The target is the bacterial ribonuclease VapC.

Target sequence: MEVSGVCVDTSAYSHLKRGRDTLRLRLEEADSVYVPATVLGELFAGFEQGARRDENALELREFLLQPAVTVVSADENVAERYGKVVQQLRAQGTPIPTNDIWVSAAALETGSRLLSYDSHFEHVPGLIVESP

Starting binder, an 82-residue minibinder: MNVVLPDEFFDEIESSEEDPDELHERKSKELFERLAIARGAKNAAEIGPGPLAFFLVFNRMQYKEYKRRKRREEGGEEDEEQ

In silico complex, binder last:
């Protein structure tokens, strides 16, 4: 199946915000960029702890408004995928944080490659992870 | 800093003898610098690397959409009323 989209997690967004060129160039290559709703939750929670909440939220909002960028909601399809990933990780004996399972489910359901710097995702079967 | 660019911006890239990907990036960085200065910064570096990175991604996505649209126009029923 055609897989030209990428999914970003919180770690990837943070590296883009710091100007990591290899990540930027990788995003420029993608036809679609997916952002799981769980990642938005993590970003907004982080913004609440810093001094630049409003600036950071505006920057994120501008990113989400780009035509190629899509927020992936935890709808029924993503939730079903989540359940499958949970069972796979249990069978392997390799638990990962719950939010990472939601991110994995969103990436799998959209058929996208996950851009992340978190090693937990290495345990998720079928998930292609890049750390550019 | 994100701006919607007119077709003329991309037309100039497509009409050049230079490599379009390299030219697009260079012109995008030049535009970002002009916008930063217009908003009171000394230069693009004063704004920081994050806003530049977001701008470059946004501008590249626009260029890709421009090319998709131009391909549709070439393969479509252009001026078929004539």
């Amino acid at each position: 199946m055609e897989v030209s989209g990428v999914c970003v997690d919180t770690s990837a967004y943070s590296h883009l915000k710091r100007g990591r060129d290899t990540l930027r160039l990788r995003l420029e290559e993608a036809d679609s960029v997916y952002v799981p709703a769980t990642v938005l939750g993590e970003l907004f929670a982080g913004f609440e702890q810093g001094a630049r909440r409003d600036e950071n939220a505006l920057e994120l909002r501008e990113f989400l408004l780009q035509p190629a960028v899509t927020v992936v909601s935890a709808d029924e399809n993503v939730a079903e995928r989540y359940g499958k990933v949970v069972q796979q990780l249990r069978a392997q004996g390799t638990p990962i944080p719950t939010n990472d399972i939601w991110v994995s489910a969103a990436a799998l359901e959209t058929g996208s490659r996950l851009l992340s710097y978190d090693s937990h995702f290495e345990h998720v079967p079928g998930l292609i992870v890049e750390s550019p | 800093m994100n701006v919607v660019l007119p077709d003329e911006f991309f037309d100039e890239i497509e009409s050049s003898e230079e490599d379009p990907d390299e030219l697009h990036e260079r012109k995008s960085k030049e535009l970002f610098e002009r916008l930063a200065i217009a908003r009171g910064a000394k230069n693009a570096a004063e704004i920081g690397p994050g806003p530049l990175a977001f701008f470059l991604v946004f501008n590249r996505m626009q260029y890709k959409e421009y090319k998709r649209r131009k391909r549709r126009e070439e393969g479509g029923e252009e001026d078929e009323e004539q």

Every structure and effect described here is a computer prediction, and none has been confirmed by experiment.

## Mutant 1: positions 2 and 47

Swap in p.Asn2Thr + p.Ile47Leu and the binder ends up stronger in the prediction. Its loop residue Asn2 only grazes target Glu62 and Gln66, whereas Thr2 packs against Glu62 and hydrogen-bonds to it. Binder position 47 makes no lasting contact either way. In the binder's third helix, Val57 gains target Arg24 and Phe58 gains Glu62 and Phe63, while Lys64 loses its salt bridge to Asp31. Neither change is tested alone, so both carry forward as the incumbent, the best design so far.

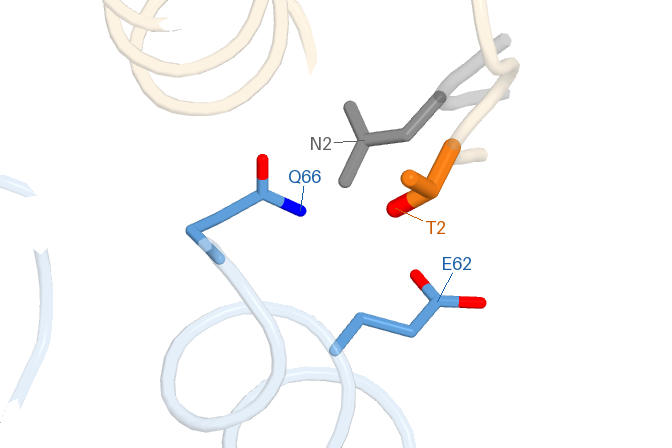
Close-up of p.Asn2Thr by target Glu62 and Gln66, with the old side chain gray, the new one orange and target residues blue. These views use one predicted model apiece and draw its polar contacts as dashes; the discussion ignores those that don't recur across predictions.

## Mutant 2: position 53

The p.Ala53Val complex is predicted to bind less tightly than the incumbent. Ala53, in the third helix, lightly brushes target Leu16, Gly19 and Arg24. Valine packs against them, but binder Pro49 loses target Arg18. The spot is probably too cramped for a branched side chain.

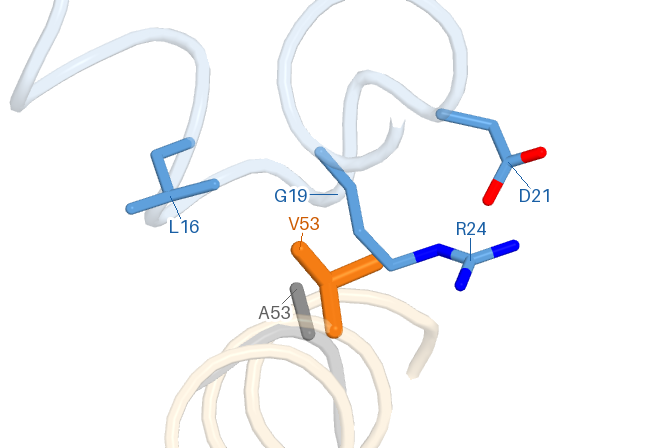
p.Ala53Val near target Leu16, Gly19, Asp21 and Arg24.

## Mutant 3: position 61

If p.Met61Glu is introduced, predicted binding weakens sharply. Binder Met61, further along the same helix, rests on target Val33, Gln66, Ala68 and Val69, and with glutamate there is no reliable model of the complex. Burying a charge in this largely nonpolar patch is likely to be costly.

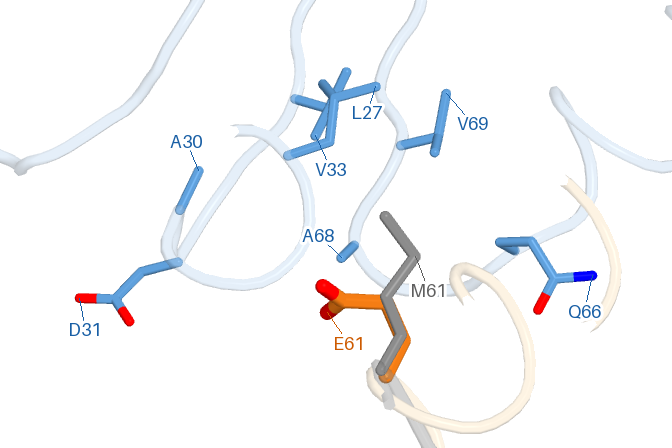
p.Met61Glu, overlaid on the earlier pose, near target Val33, Gln66, Ala68 and Val69.

## Mutant 4: positions 25 and 56

p.Glu25Tyr + p.Leu56Phe leaves the binder's modelled hold looser than the incumbent's. Glu25, in the second helix, forms a salt bridge with target Arg24 but sits near the like charge of Glu28. Tyrosine trades that bridge for packing and a hydrogen bond with Glu28, while binder Phe56 lies on Arg24 as leucine did. Binder Lys64 and Arg68 pair with target Asp31, but Thr2 loses its hydrogen bond and Met61 slips off target Gln66. Either change could be responsible.

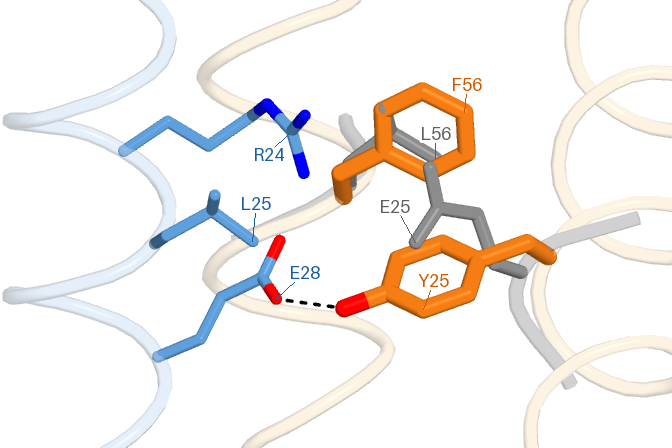
p.Glu25Tyr + p.Leu56Phe near target Arg24, Leu25 and Glu28.

## Mutant 5: positions 25 and 53

The predicted affinity of p.Glu25Gln + p.Ala53Val is far lower than the incumbent's. Neutral Gln25 hardly reaches target Arg24, Val53 packs as in mutant 2, and binder Gly50 loses its backbone hydrogen bond to target Lys17. The drop exceeds that from valine alone, which suggests that the salt bridge is worth keeping despite the nearby repulsion.

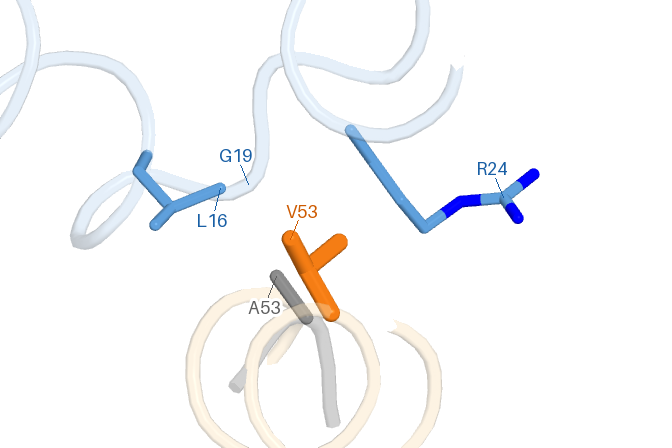
p.Ala53Val in this double mutant, beside target Leu16, Gly19 and Arg24.

## Mutant 6: position 53

Swap in p.Ala53Gly and the model gives a weaker binder. Glycine still skims target Leu16 and Arg24 but no longer Gly19, and binder Gly50 loses its bond to target Lys17. New packing by binder Pro49 and Val57 does not compensate. Glycine may leave a gap, and it also tends to destabilize helices.

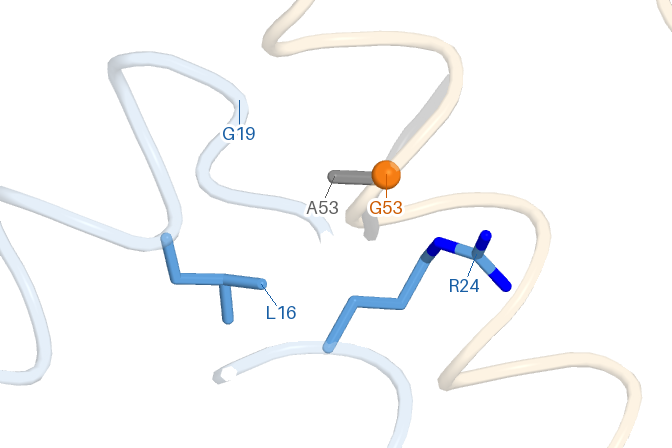
p.Ala53Gly beside target Leu16, Gly19 and Arg24.

## Mutant 7: positions 56 and 61

The p.Leu56Ile + p.Met61Ile complex is expected to bind much less tightly than the incumbent. Binder Leu56 had covered target Arg24 and Met61 the patch around Val33, but now no dependable pose emerges. Isoleucine keeps both positions hydrophobic, so its branching next to the backbone may be the trouble, at either site or both.

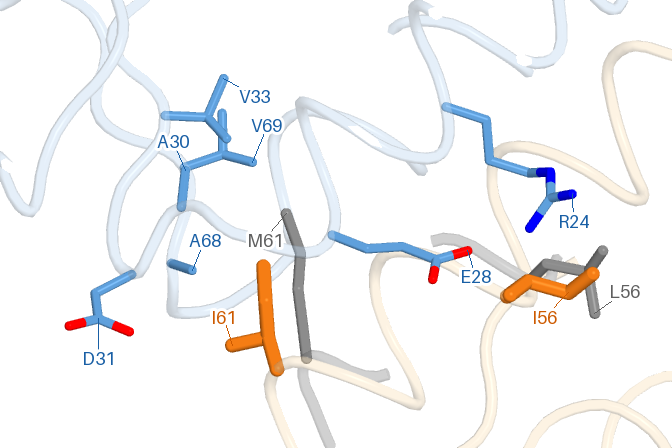
p.Leu56Ile + p.Met61Ile near target Arg24, Val33, Ala68 and Val69.

## Mutant 8: positions 2 and 54

If p.Thr2Ile + p.Phe54Asp is introduced, computed binding falls steeply. Binder Phe54, in the third helix, nestles among target Tyr13, Leu16, Lys17, Glu59 and Phe63. Aspartate gives up that packing for a salt bridge to Lys17 and an unfavorable approach to Glu59. Binder Ile2 packs on target Glu62 and Leu65 but cannot form threonine's hydrogen bond. Losing the ring looks the likelier cause, though this pair cannot prove it.

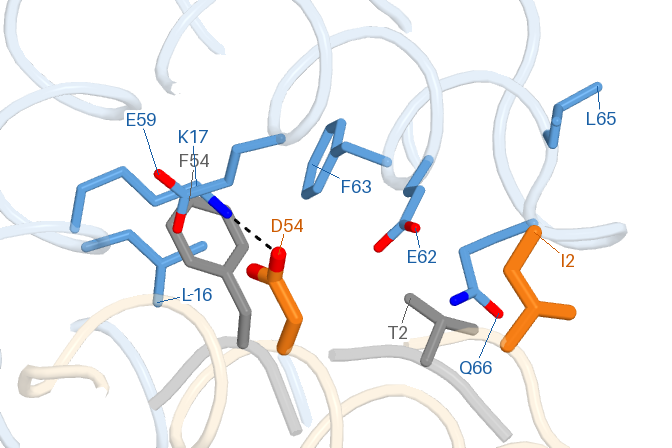
p.Thr2Ile + p.Phe54Asp near target Leu16, Lys17, Glu59, Glu62, Phe63 and Leu65.

## Mutant 9: positions 25 and 51

p.Glu25Asn + p.Pro51Ser loosens the predicted grip relative to the incumbent. Binder Asn25 makes only glancing contact with target Arg24, and Ser51, like the proline before it, just brushes target Glu59. The missing salt bridge is again a plausible cause, although removing proline could also alter the start of the third helix.

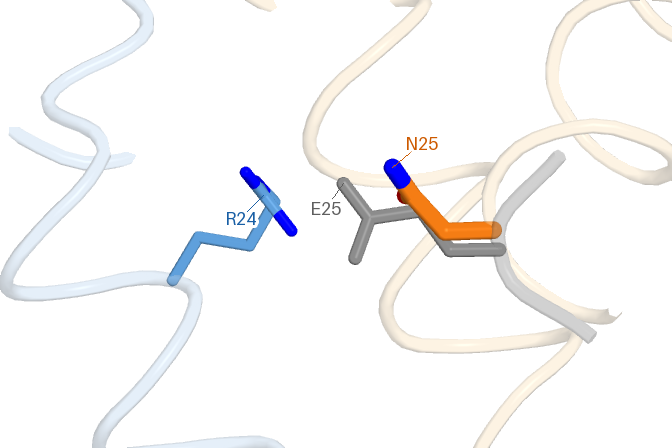
p.Glu25Asn beside target Arg24.

## Mutant 10: position 53

The modelled affinity of p.Ala53Ser is about the same as the incumbent's. Where alanine touched lightly, serine packs against target Leu16 and hydrogen-bonds to its backbone, for no net gain. Taken with valine and glycine, this points to a site that prefers a small side chain. Alanine stays.

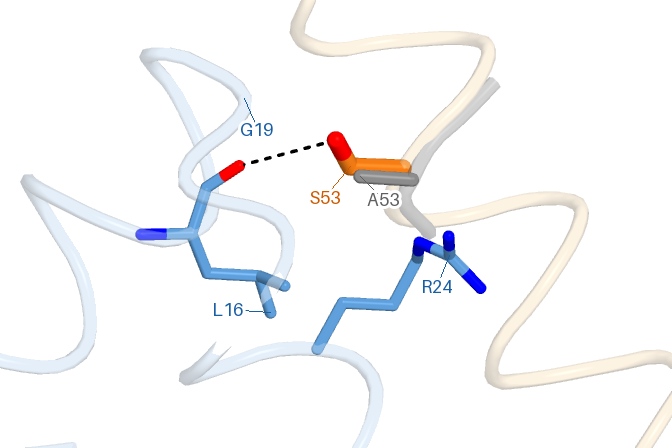
p.Ala53Ser beside target Leu16, Gly19 and Arg24.

## Mutant 11: positions 1 and 61

Swap in p.Met1Ile + p.Met61Arg and the binder ends up far weaker in the prediction, with no trustworthy pose. Binder Met1 had bonded to target Glu62 through its backbone, which isoleucine could in principle also do. Suspicion therefore falls on Arg61, which brings a charge to the nonpolar patch at target Val33 and Val69, though it is not tested alone.

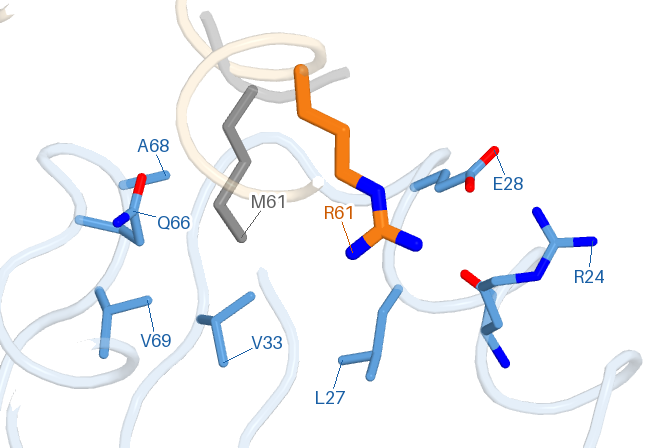
p.Met61Arg, overlaid on the earlier pose, near target Val33, Gln66, Ala68 and Val69.

## Mutant 12: positions 43 and 65

The p.Asn43Ser + p.Glu65Ala complex is computed to bind more tightly than the incumbent. Binder position 43 is in a loop and stays clear of the target. Glu65, in the third helix, had no stable contact either, but Ala65 settles against target Pro67, a natural partner for a methyl group. Binder Pro49 gains target Gly19, Val57 gains Leu27 and Lys64 recovers its bridge to Asp31, while the Gly50 backbone bond goes. The credit cannot be divided, and both changes join the incumbent.

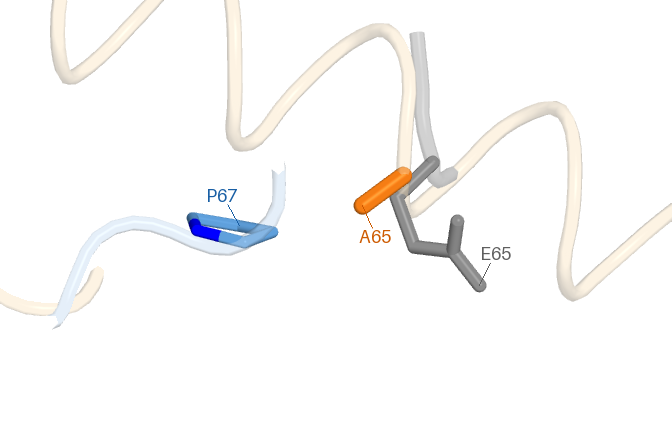
p.Glu65Ala beside target Pro67.

## Mutant 13: position 58

If p.Phe58Leu is introduced, predicted binding improves. Leucine packs on target Glu62, Phe63 and Gln66, just as phenylalanine did. The differences lie elsewhere: binder Ala53 now packs on target Gly19 and Arg24, and Val57 reaches Leu16, although Thr2 loses its hydrogen bond and Met61 leaves Ala68. The smaller side chain may let the helix seat more snugly. This becomes the incumbent.

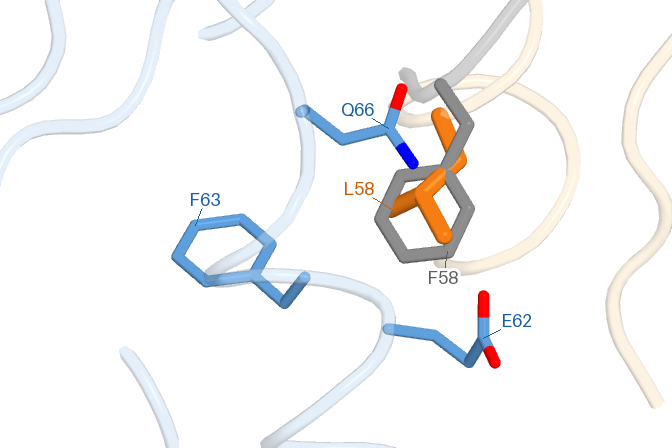
p.Phe58Leu against target Glu62, Phe63 and Gln66.

## Mutant 14: position 65

p.Ala65Leu leaves the expected hold much looser than the incumbent's. Leucine still touches target Pro67, and binder Met61 regains Ala68, but Val57 loses target Leu16 and Leu58 loses Glu62. Extra bulk here may lever the helix out of position.

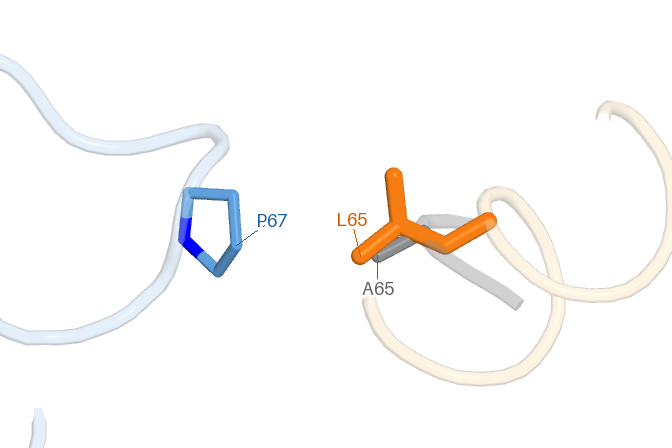
p.Ala65Leu beside target Pro67.

## Mutant 15: positions 54 and 60

The computed affinity of p.Phe54Gly + p.Arg60Lys is far below the incumbent's, and the binder finds no convincing placement. Glycine removes the ring that sat between target Tyr13 and Phe63. Lysine keeps the charge of binder Arg60, which packed on target Glu28. The first change is chemically more drastic, but their effects are not separated.

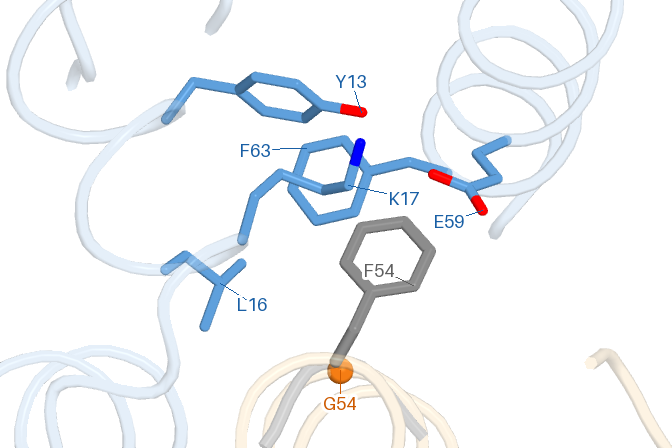
p.Phe54Gly near target Tyr13, Leu16, Lys17, Glu59 and Phe63.

## Mutant 16: position 54

Swap in p.Phe54Leu and the predicted result is a much weaker binder. Leucine keeps target Glu59 but loses Tyr13, Leu16, Lys17 and Phe63. This single change shows that being hydrophobic is not enough, and the pocket seems to need the reach and flat face of a ring.

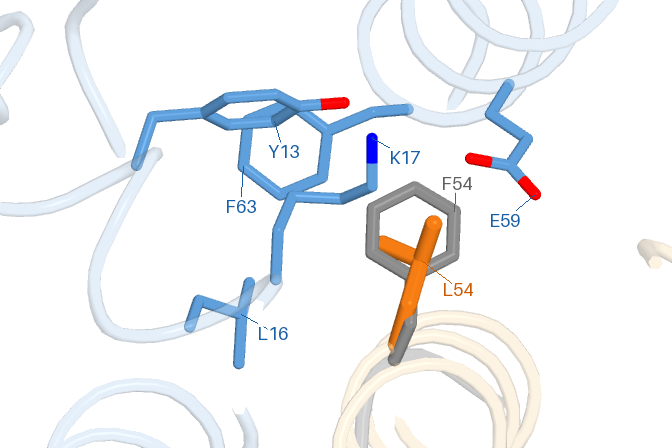
p.Phe54Leu near target Tyr13, Leu16, Lys17, Glu59 and Phe63.

## Mutant 17: position 54

The p.Phe54Ile complex is modelled to bind far less tightly than the incumbent. Isoleucine reaches target Leu16 and Glu59 but neither aromatic residue, and binder Ala53 comes away from Gly19 and Arg24. Renewed contacts from binder Pro49 and Gly50 do not offset what looks like an underfilled pocket.

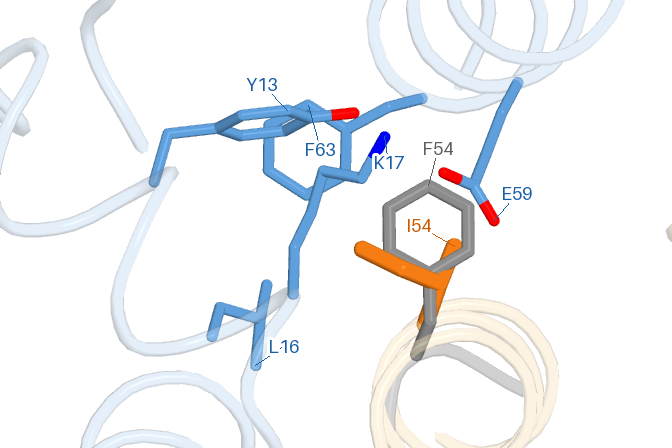
p.Phe54Ile near target Tyr13, Leu16, Lys17, Glu59 and Phe63.

## Mutant 18: position 57

If p.Val57Thr is introduced, predicted binding weakens greatly. Binder Val57, midway along the third helix, packs on target Leu16, Arg24 and Leu27. Threonine keeps only Leu16, and binder Ala53 also loses Arg24. The two side chains have nearly the same shape, so the likely cost is placing a hydroxyl against a greasy surface.

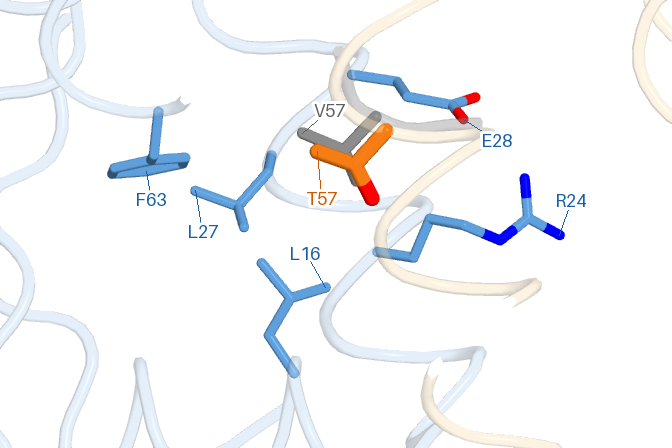
p.Val57Thr near target Leu16, Arg24, Leu27, Glu28 and Phe63.

## Mutant 19: positions 49 and 54

p.Pro49Arg + p.Phe54Ile leaves the modelled hold far looser than the incumbent's. Binder Arg49 keeps proline's packing on target Gly19 and adds a hydrogen bond to its backbone. Ile54 touches target Leu16, Lys17 and Glu59 but again misses Tyr13 and Phe63, and binder Ala53 and Val57 lose packing. Isoleucine was very damaging alone, and arginine does not rescue it.

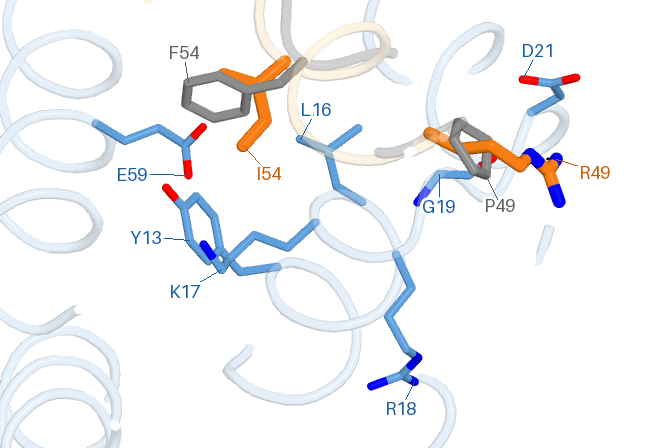
p.Pro49Arg + p.Phe54Ile near target Tyr13, Leu16, Lys17, Gly19 and Glu59.

## What the target wants from a binder

The best design is mutant 13, which carries p.Asn2Thr + p.Asn43Ser + p.Ile47Leu + p.Phe58Leu + p.Glu65Ala. It has a confidently modelled interface and is predicted to bind far better than the starting design.

Final sequence: MTVVLPDEFFDEIESSEEDPDELHERKSKELFERLAIARGAKSAAELGPGPLAFFLVLNRMQYKAYKRRKRREEGGEEDEEQ

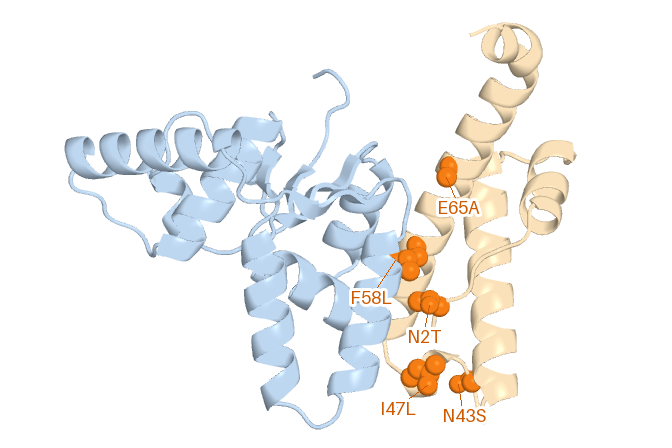
The final complex, with the target pale blue, the binder pale orange and side chains that differ from the start as orange spheres.

The predictions favor an interface carried by one face of the binder's third helix. They call for Phe54 in the pocket lined by target Tyr13, Leu16 and Phe63, nonpolar Val57 against target Leu16 and Leu27, and flexible, uncharged Met61 against target Val33 and Val69. Beside these, modest size does best: alanine or serine at binder position 53, leucine over phenylalanine at 58, and alanine at 65 facing target Pro67.

Around the edge, the favored design keeps binder Glu25 paired with target Arg24, Leu56 on that same arginine, Arg60 on target Glu28, and Lys64 bonded to the target backbone from Glu28 to Ala30. Support here is thinner, since none of these was changed alone.

The models argue against replacing the binder's ring at 54 with a smaller side chain, putting a hydroxyl at 57 or a charge at 61, and using valine or glycine at 53 or leucine at 65. Extra hydrogen bonds or salt bridges at the rim do not make up for lost packing in this core.